Biochemist: The target is a DUF4176 domain-containing protein from Lactobacillales.

Target sequence: MMKLLPIGTIIILENGTQELMITARYPLYDNEGEIGYFDYAGCLYPQGMTSEENYFFNQEDIKKVIFTGYESLEEIELRKNILEQIQTTSYKKINIKEALD

Starting minibinder sequence: SDRGFEAFAEMVESLPSAEFREGLAAVFRELEEVPPDDAKGEKRKLKEMMKIVKEHREEVGDEEAERAENGIYNLYRYLMSRRQRLQ

Co-folded model of the target and the binder:
């Protein structure tokens, strides 16, 4: 499924124990001077952005969705626009597992 | 407090196989000394840990090896988060 999760969705990563709240979709990451992207960034739940920890991950890294974020008309329209924009990106998707092969 | 490093240390301490655990712990101590602005150095140490997992996989079994692999991936995510804050 290629659906993009709504903002504010809470997830657990594969073999992770911490709940993360999605705060960005298709964030850019400066990977040692080469800019790429992930599907998501998230902060610790329930700490929020106060923890200053901002984790990057992809759809395939998600083990479980705990809570699906609120889908207002504006949020749905934003996700549609984001999905359209990513189709034309020249940036490459970063894969952590491949990076450590 | 360095939460990402503490989580990784706890994962390593939970591994039942002593030689495997000690090997990973040794490389982790080296990683702790890598300067925060040396992303290549950090990645090298993470790759060294992955090599140790490969070398021990048959001895320790898939479950213990996968636990260690996922701990290493989670540590990498933590280091990437920390690096973003430095930028």
């Amino acid at each position: 499924m290629m659906k993009l999760l709504p903002i504010g969705t809470i997830i657990i990563l594969e073999n992770g124990t911490q709940e993360l709240m999605i705060t960005a979709r298709y964030p850019l990451y400066d990977n040692e001077g080469e800019i790429g992207y992930f599907d998501y960034a998230g902060c610790l739940y329930p700490q929020g952005m106060t923890s200053e920890e901002n984790y990057f991950f992809n759809q395939e890294d998600i083990k479980k969705v705990i809570f699906t974020g609120y889908e207002s008309l504006e949020e749905i329209e934003l996700r549609k626009n984001i999905l359209e924009q990513i189709q034309t990106t020249s940036y490459k998707k970063i894969n952590i597992k491949e990076a450590l092969d | 407090s360095d939460r990402g490093f503490e989580a990784f240390a706890e994962m390593v301490e939970s591994l039942p196989s002593a030689e495997f655990r000690e090997g990973l712990a040794a490389v982790f101590r080296e990683l702790e000394e890598v300067p925060p602005d040396d992303a290549k150095g950090e990645k090298r140490k993470l790759k060294e840990m992955m090599k140790i997992v490969k070398e021990h996989r048959e001895e320790v079994g898939d479950e213990e090896a996968e636990r260690a692999e996922n701990g290493i991936y989670n540590l990498y995510r933590y280091l990437m988060s920390r690096r973003q804050r430095l930028q």

Structural biologist: Every structure and binding outcome here is a prediction drawn from a modeled interface, not a measurement.

Biochemist: What happens with Asn70Leu + Arg77Phe + Arg85Lys in the binder's fourth helix?

Structural biologist: Asn70 rests against target Asn15. Arg77 lies across target Leu13 and Ile96 and forms a salt bridge with Asp61, while Arg85 hydrogen-bonds to the target's Glu52 backbone. Predicted binding is sharply reduced, with no reliable placement of the binder. Phenylalanine cannot pair with aspartate, which may contribute, but the replacements are not separated.

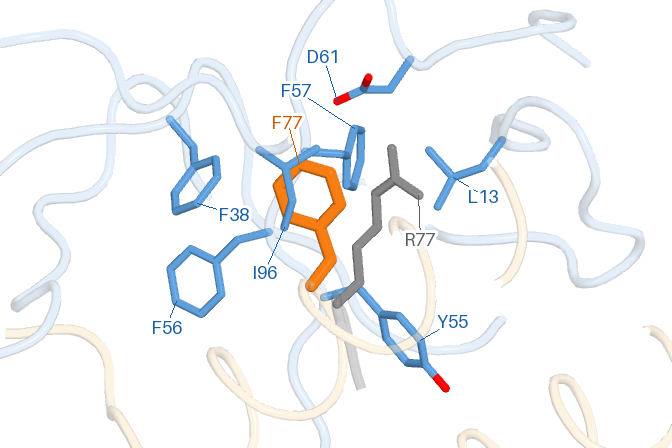
Arg77Phe is shown near target Leu13, Asp61 and Ile96, with the old side chain gray, the new one orange and target residues blue. These views use one predicted model apiece and draw its polar contacts as dashes; the text follows the consensus of the predictions, so the two can differ.

Biochemist: What about Lys47Ser + Tyr73Asp + Tyr78Ser, again on the starting design?

Structural biologist: Lys47 touches target Leu100, Tyr73 covers target Lys97 and Leu100, and Tyr78 meets target Tyr55. The variant is predicted to be very harmful. No dependable complex emerges, perhaps because short polar side chains leave those largely nonpolar surfaces uncovered.

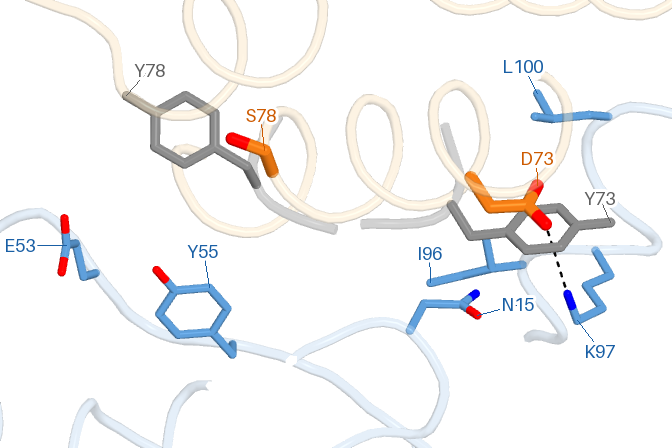
Tyr73Asp and Tyr78Ser are shown with target Tyr55, Lys97 and Leu100.

Biochemist: And Arg3Glu + Arg85Tyr?

Structural biologist: Arg3, in the first helix, pairs with target Glu53 and hydrogen-bonds to target Tyr55; Arg85 sits against target Glu52. Predicted binding is reduced. Glu3 puts a negative charge beside Glu53, and Tyr85 leans on target Asn54, which loses its hydrogen bonds to binder Ser81 and Gln84. Both repulsion and that rearrangement could matter.

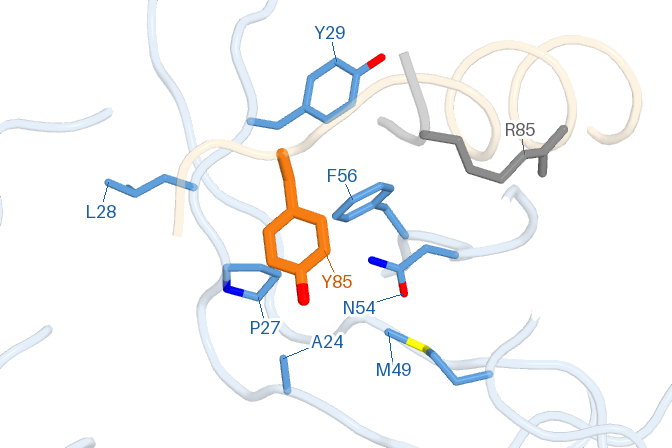
Arg85Tyr is shown near target Tyr29, Asn54 and Phe56, with the old binder laid onto the new pose.

Biochemist: How does Lys40Asp + Arg83Pro + Gln84Ala fare?

Structural biologist: Lys40, in the third helix, grazes target Glu32, and Arg83 grazes target Tyr29. Gln84 hydrogen-bonds to target Asn54 and contacts Phe56. This combination is predicted to be strongly harmful, and the binder's position becomes uncertain. Proline may disrupt the fourth helix, while aspartate could repel Glu32.

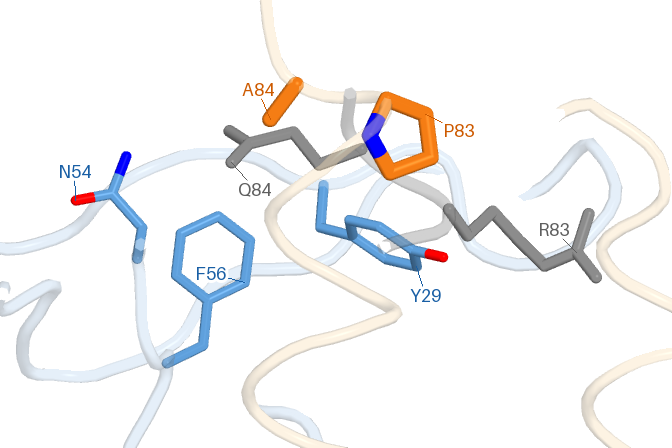
Gln84Ala and Arg83Pro are shown with target Tyr29, Asn54 and Phe56.

Biochemist: Suppose the variant is Tyr76His + Arg77His.

Structural biologist: Tyr76 lies against target Ile96 and Leu100, next to Arg77 and its bridge to target Asp61. Predicted binding is greatly reduced, leaving no trustworthy arrangement to inspect. Histidine offers less nonpolar surface than tyrosine and is shorter than arginine and usually neutral, so both contacts plausibly suffer.

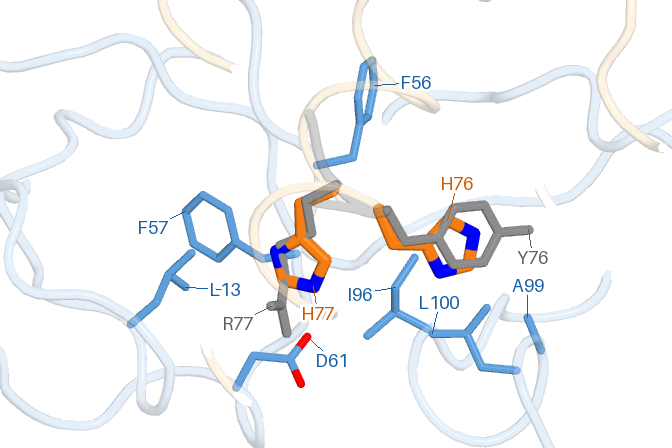
Arg77His and Tyr76His are shown with target Asp61, Ile96 and Leu100.

Biochemist: What does Leu46Trp + Ser81Asn do?

Structural biologist: Leu46, in the third helix, contacts target Leu100, and Ser81 hydrogen-bonds to the target's Asn54 backbone. The pair is predicted to be very harmful. The complex cannot be modeled reliably; both side chains grow, so crowding is a possible cause.

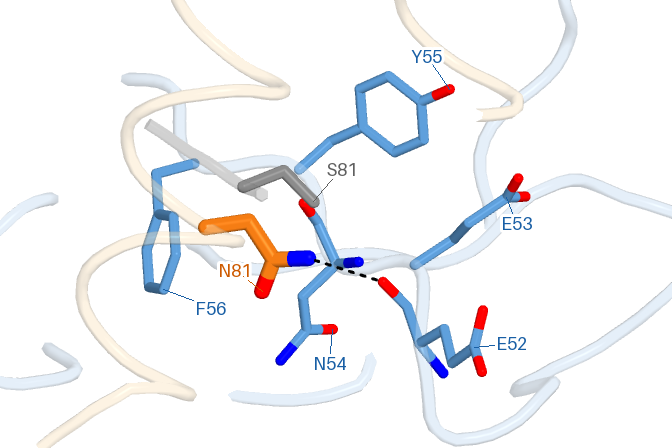
Ser81Asn is shown with target Glu53, Asn54 and Tyr55.

Biochemist: Consider Tyr73Glu + Arg77His + Arg85Lys.

Structural biologist: These replace the ring over target Lys97 and Leu100, the partner of target Asp61 and the contact with target Glu52. Predicted binding is much reduced. Glu73 touches target Ile96 and Lys97 but not Leu100. His77 meets target Phe56 and Phe57, hydrogen-bonding to the former's backbone, and Lys85 finds no stable partner. The new contacts apparently cannot offset the losses, including the Asp61 bridge.

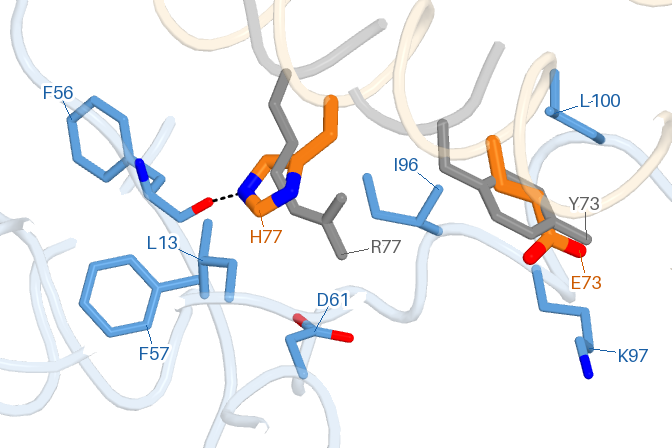
Arg77His and Tyr73Glu are shown with target Phe56, Asp61, Ile96 and Lys97.

Biochemist: How about Tyr73Leu + Gln87Asn?

Structural biologist: Tyr73 covers target Lys97 and Leu100, and the terminal Gln87 hydrogen-bonds to the target's Asp30 backbone. Predicted binding is essentially unchanged, so the starting design remains the template. Leu73 contacts target Ile96 and Lys97, while Asn87 has no steady partner. Leucine's nonpolar surface, and a new salt bridge from binder Glu69 to Lys97, may compensate for the losses.

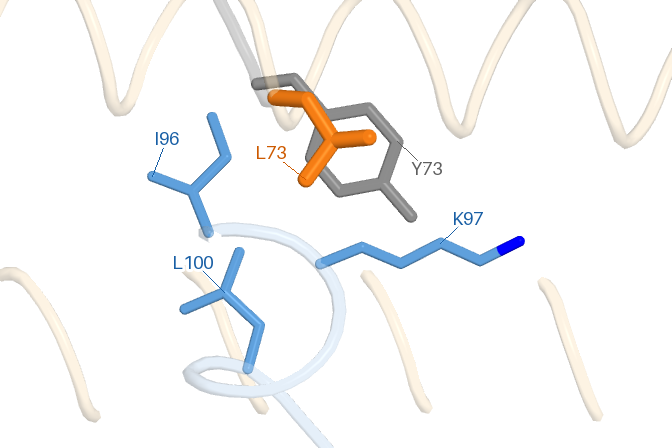
Tyr73Leu is shown with target Ile96, Lys97 and Leu100.

Biochemist: What comes of Lys43Arg + Tyr78His + Ser81Ala?

Structural biologist: Lys43, in the third helix, touches target Ala99; Tyr78 meets target Tyr55; and Ser81 bonds to the target's Asn54 backbone. The variant is predicted to be helpful and becomes the template. Arg43 forms a salt bridge with target Glu32, hydrogen-bonds to the Ala99 backbone and reaches target Leu100. His78 has no steady contact, Ala81 only brushes the target, and binder Arg3 loses its polar contacts. Arginine's reach and broad charged tip offer a plausible explanation, though its contribution is not isolated.

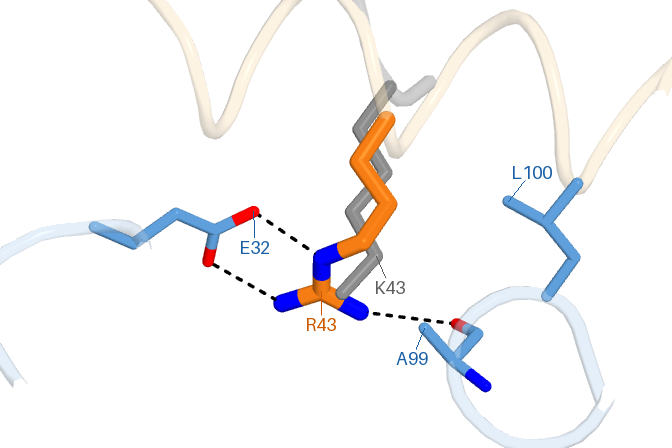
Lys43Arg is shown with target Glu32, Ala99 and Leu100.

Biochemist: On that template, what about Arg77Leu + Arg85Lys?

Structural biologist: Arg77 still spans target Leu13, Asp61 and Ile96, and Arg85 rests on target Glu52. Together the replacements are predicted to be harmful. Leu77 keeps only Ile96, and Lys85 loses steady contact. Position 77 seems to need a long side chain with a charged end, although the loss at 85 may also count.

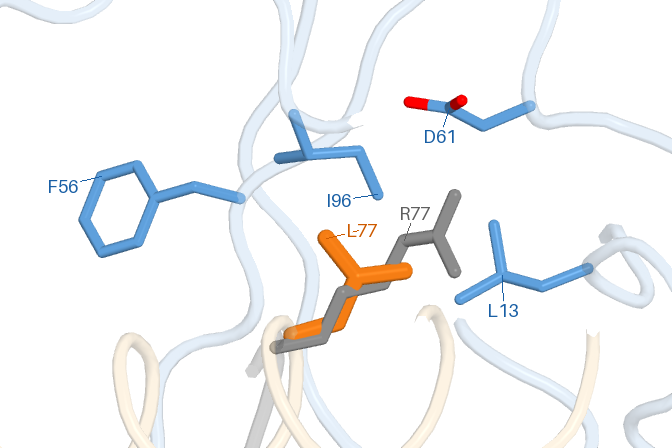
Arg77Leu is shown with target Leu13, Phe56, Asp61 and Ile96.

Biochemist: And Leu46Ser + Met80Leu?

Structural biologist: Leu46 touches target Leu100. Met80 contacts target Tyr29 and Phe38, with a backbone hydrogen bond to Tyr29. Predicted binding is improved, and both replacements enter the template. Ser46 still touches Leu100, and Leu80 keeps both Tyr29 interactions but leaves Phe38. The contacts do not explain the gain; leucine's lower flexibility is one possibility.

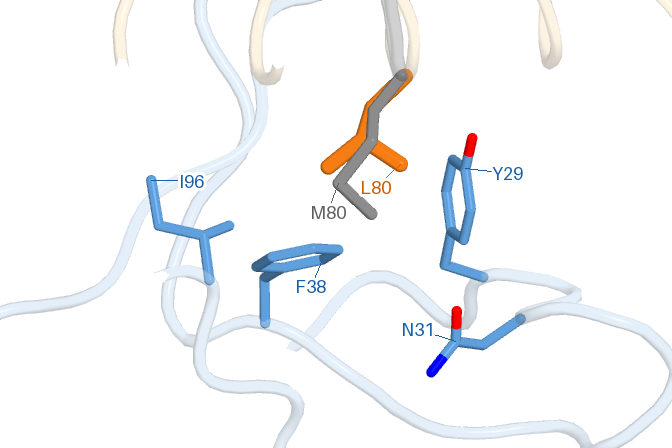
Met80Leu is shown with target Tyr29, Asn31, Phe38 and Ile96.

Biochemist: What about Ala7Glu + Val12Ala + Ala18Pro, in the first two helices?

Structural biologist: None of the old residues steadily touches the target. The variant is predicted to be harmless, and the template stays. Glu7 just grazes target Gln18 and the others remain out of contact, which probably explains the tolerance.

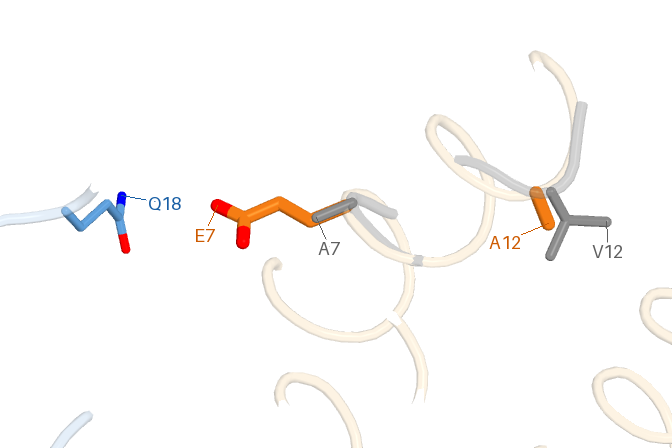
Ala7Glu and Val12Ala are shown with target Gln18.

Biochemist: And Ala7Glu + Glu22Asp + Arg29Ala?

Structural biologist: These binder positions also lack stable target contacts. Predicted binding is about unchanged, so nothing is carried forward. Glu7 hydrogen-bonds to target Gln18, but binder Asp2 approaches the like-charged target Glu53, and Arg77 loses a hydrogen bond to the target's Phe56 backbone. Small gains and losses may cancel.

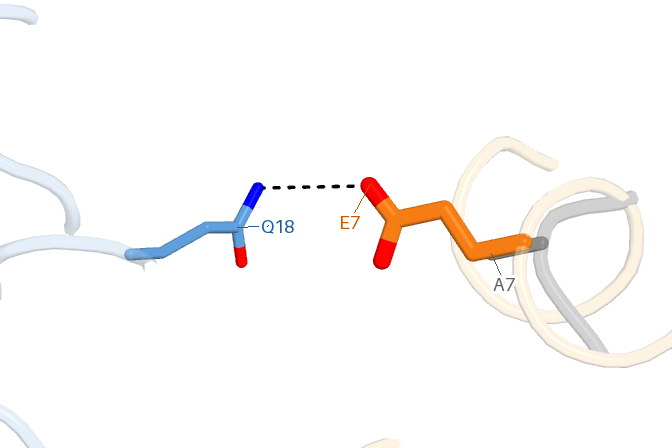
Ala7Glu is shown with target Gln18.

Biochemist: How does Arg43Lys + Leu80Val + Gln84Ser compare with the template?

Structural biologist: Arg43 engages target Glu32 and Ala99, Leu80 sits on target Tyr29, and Gln84 contacts target Tyr29 and Phe56. Predicted binding is greatly reduced. Yet Lys43 keeps the salt bridge, Ser84 keeps its partners, and Val80 adds target Phe38 and Phe56. Binder Tyr73 and Arg77 both lose target Ile96, which may matter, as may valine's poor fit to helical backbones.

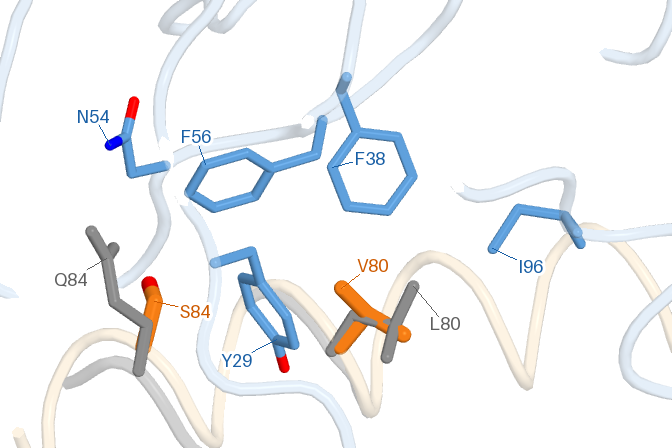
Leu80Val and Gln84Ser are shown with target Tyr29, Phe38 and Phe56.

Biochemist: What is the effect of Glu58Ala + Arg85Ala?

Structural biologist: Glu58, in the third helix, has no steady target partner, whereas Arg85 lies against target Glu52. This pair is predicted to be harmful. Neither alanine makes a stable contact. Losing a long, positive side chain beside an acidic loop is the likelier cause, though an indirect effect from position 58 is possible.

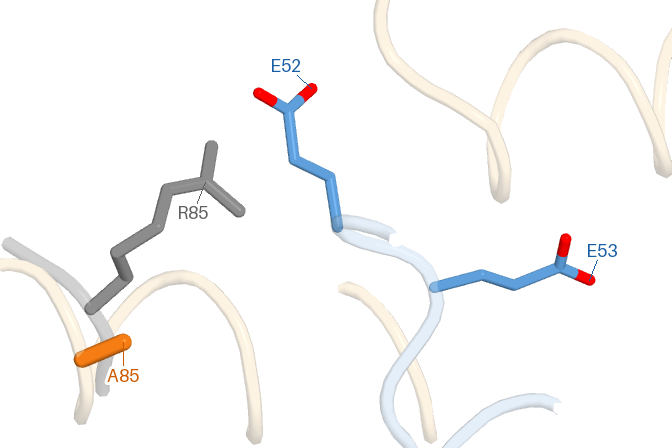
Arg85Ala is shown with target Glu52 and Glu53.

Biochemist: Suppose three starting residues return, with Arg43Lys + His78Tyr + Leu80Met.

Structural biologist: Arg43 meets target Glu32 and Ala99, His78 skims target Glu53 and Tyr55, and Leu80 contacts target Tyr29. The reversal is predicted to be strongly harmful. Lys43 retains the salt bridge but loses Ala99, Tyr78 presses on Glu53 and Tyr55, and Met80 regains target Phe38. Binder Asn70 and Asn74 lose their hydrogen bonds to target Asn15, suggesting an unfavorable shift of the fourth helix.

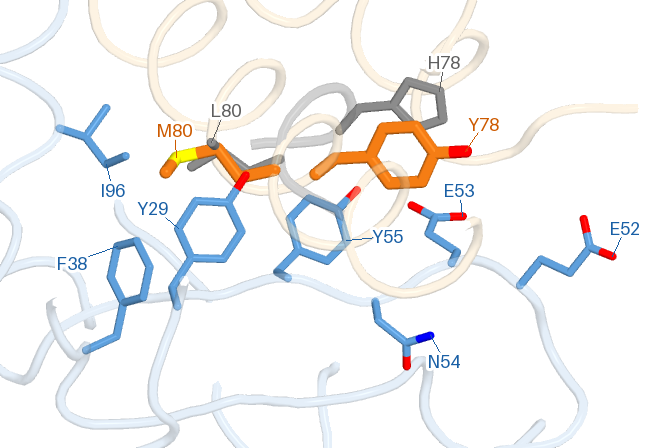
Leu80Met and His78Tyr are shown with target Tyr29, Phe38, Glu53 and Tyr55.

Biochemist: What about Tyr73Leu + Leu80Ile?

Structural biologist: Tyr73 now spans target Asn15, Ile96, Lys97 and Leu100, while Leu80 has its backbone hydrogen bond to target Tyr29. Predicted binding is sharply reduced. Leu73 keeps only Ile96 and Lys97; Ile80 adds target Phe38 and Phe56 but loses the hydrogen bond. Leu73 is tolerated in the earlier variant, so isoleucine's branch near the backbone is suspect, though the templates differ.

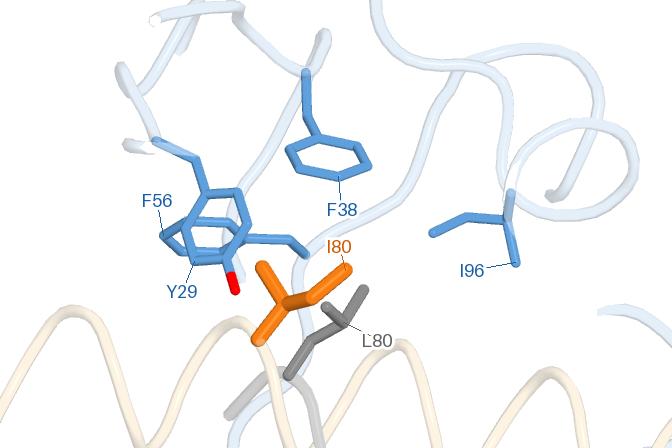
Leu80Ile is shown with target Tyr29, Phe38, Phe56 and Ile96.

Biochemist: And Ala39Arg + Arg85Gln + Gln87Thr?

Structural biologist: Ala39, in the third helix, touches target Glu32, Arg85 rests on target Glu52, and Gln87 brushes target Asp30. The variant is predicted to be very harmful. Arg39 turns to target Tyr29 and the Asp30 backbone, Gln85 contacts target Ser51, Glu52 and Glu53 with a hydrogen bond to the Glu52 backbone, and Thr87 has no steady partner. These contacts do not explain the drop; lost charge at 85 or bulk at 39 might.

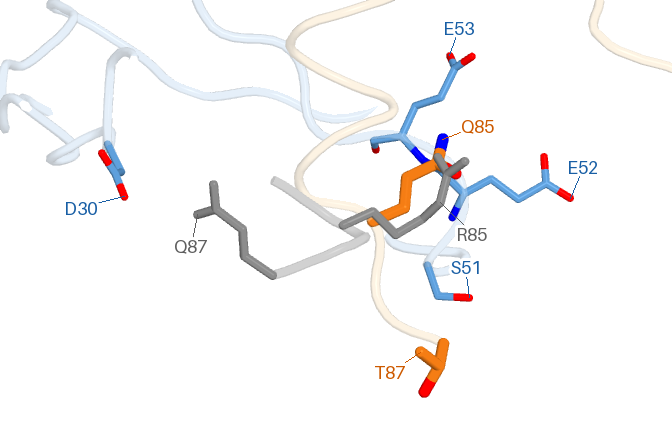
Arg85Gln and Gln87Thr are shown with target Asp30, Ser51, Glu52 and Glu53.

Biochemist: Which design comes out best overall?

Structural biologist: It is the template carrying Lys43Arg + Leu46Ser + Tyr78His + Met80Leu + Ser81Ala. Its predicted binding is greatly improved over the start, and its interface is modeled with confidence.

Final sequence: SDRGFEAFAEMVESLPSAEFREGLAAVFRELEEVPPDDAKGERRKSKEMMKIVKEHREEVGDEEAERAENGIYNLYRHLLARRQRLQ

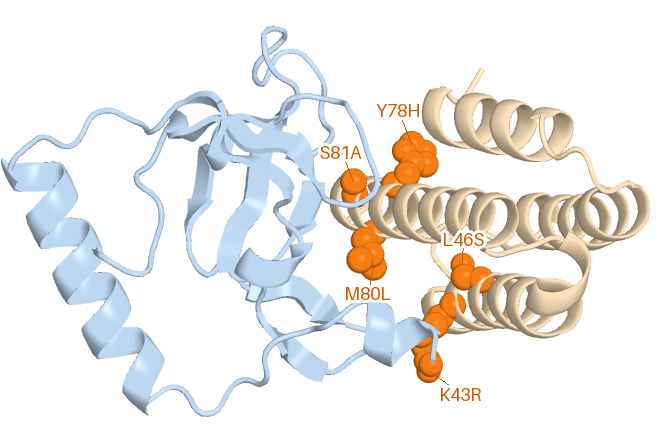
The final complex is shown with the target pale blue, the binder pale orange and side chains differing from the start as orange spheres.

Biochemist: So what does this target want from a binder?

Structural biologist: The predictions favor an interface carried by the third and fourth helices, with arginines facing the target's acidic residues: Arg43 at Glu32, Arg77 at Asp61 and Arg85 at Glu52. Every variant replacing one of these arginines has reduced predicted binding, though always alongside other replacements.

They also favor nonpolar cover for target Ile96 and Leu100, supplied by binder Tyr73, Tyr76, Met50 and the stem of Lys47. Binder Asn70 and Asn74 provide hydrogen bonds to target Asn15, while Leu80, Arg83 and Gln84 gather around target Tyr29. Small residues appear to suit 46 and 81, and the sampled positions away from the target tolerate change.

The predictions argue against acidic residues at 73 or facing target Glu32 and Glu53, proline at 83, valine or isoleucine at 80, and added bulk at 39, 46 or 81. These cautions are inferred from combined replacements, and extra contacts alone do not reliably improve predicted binding.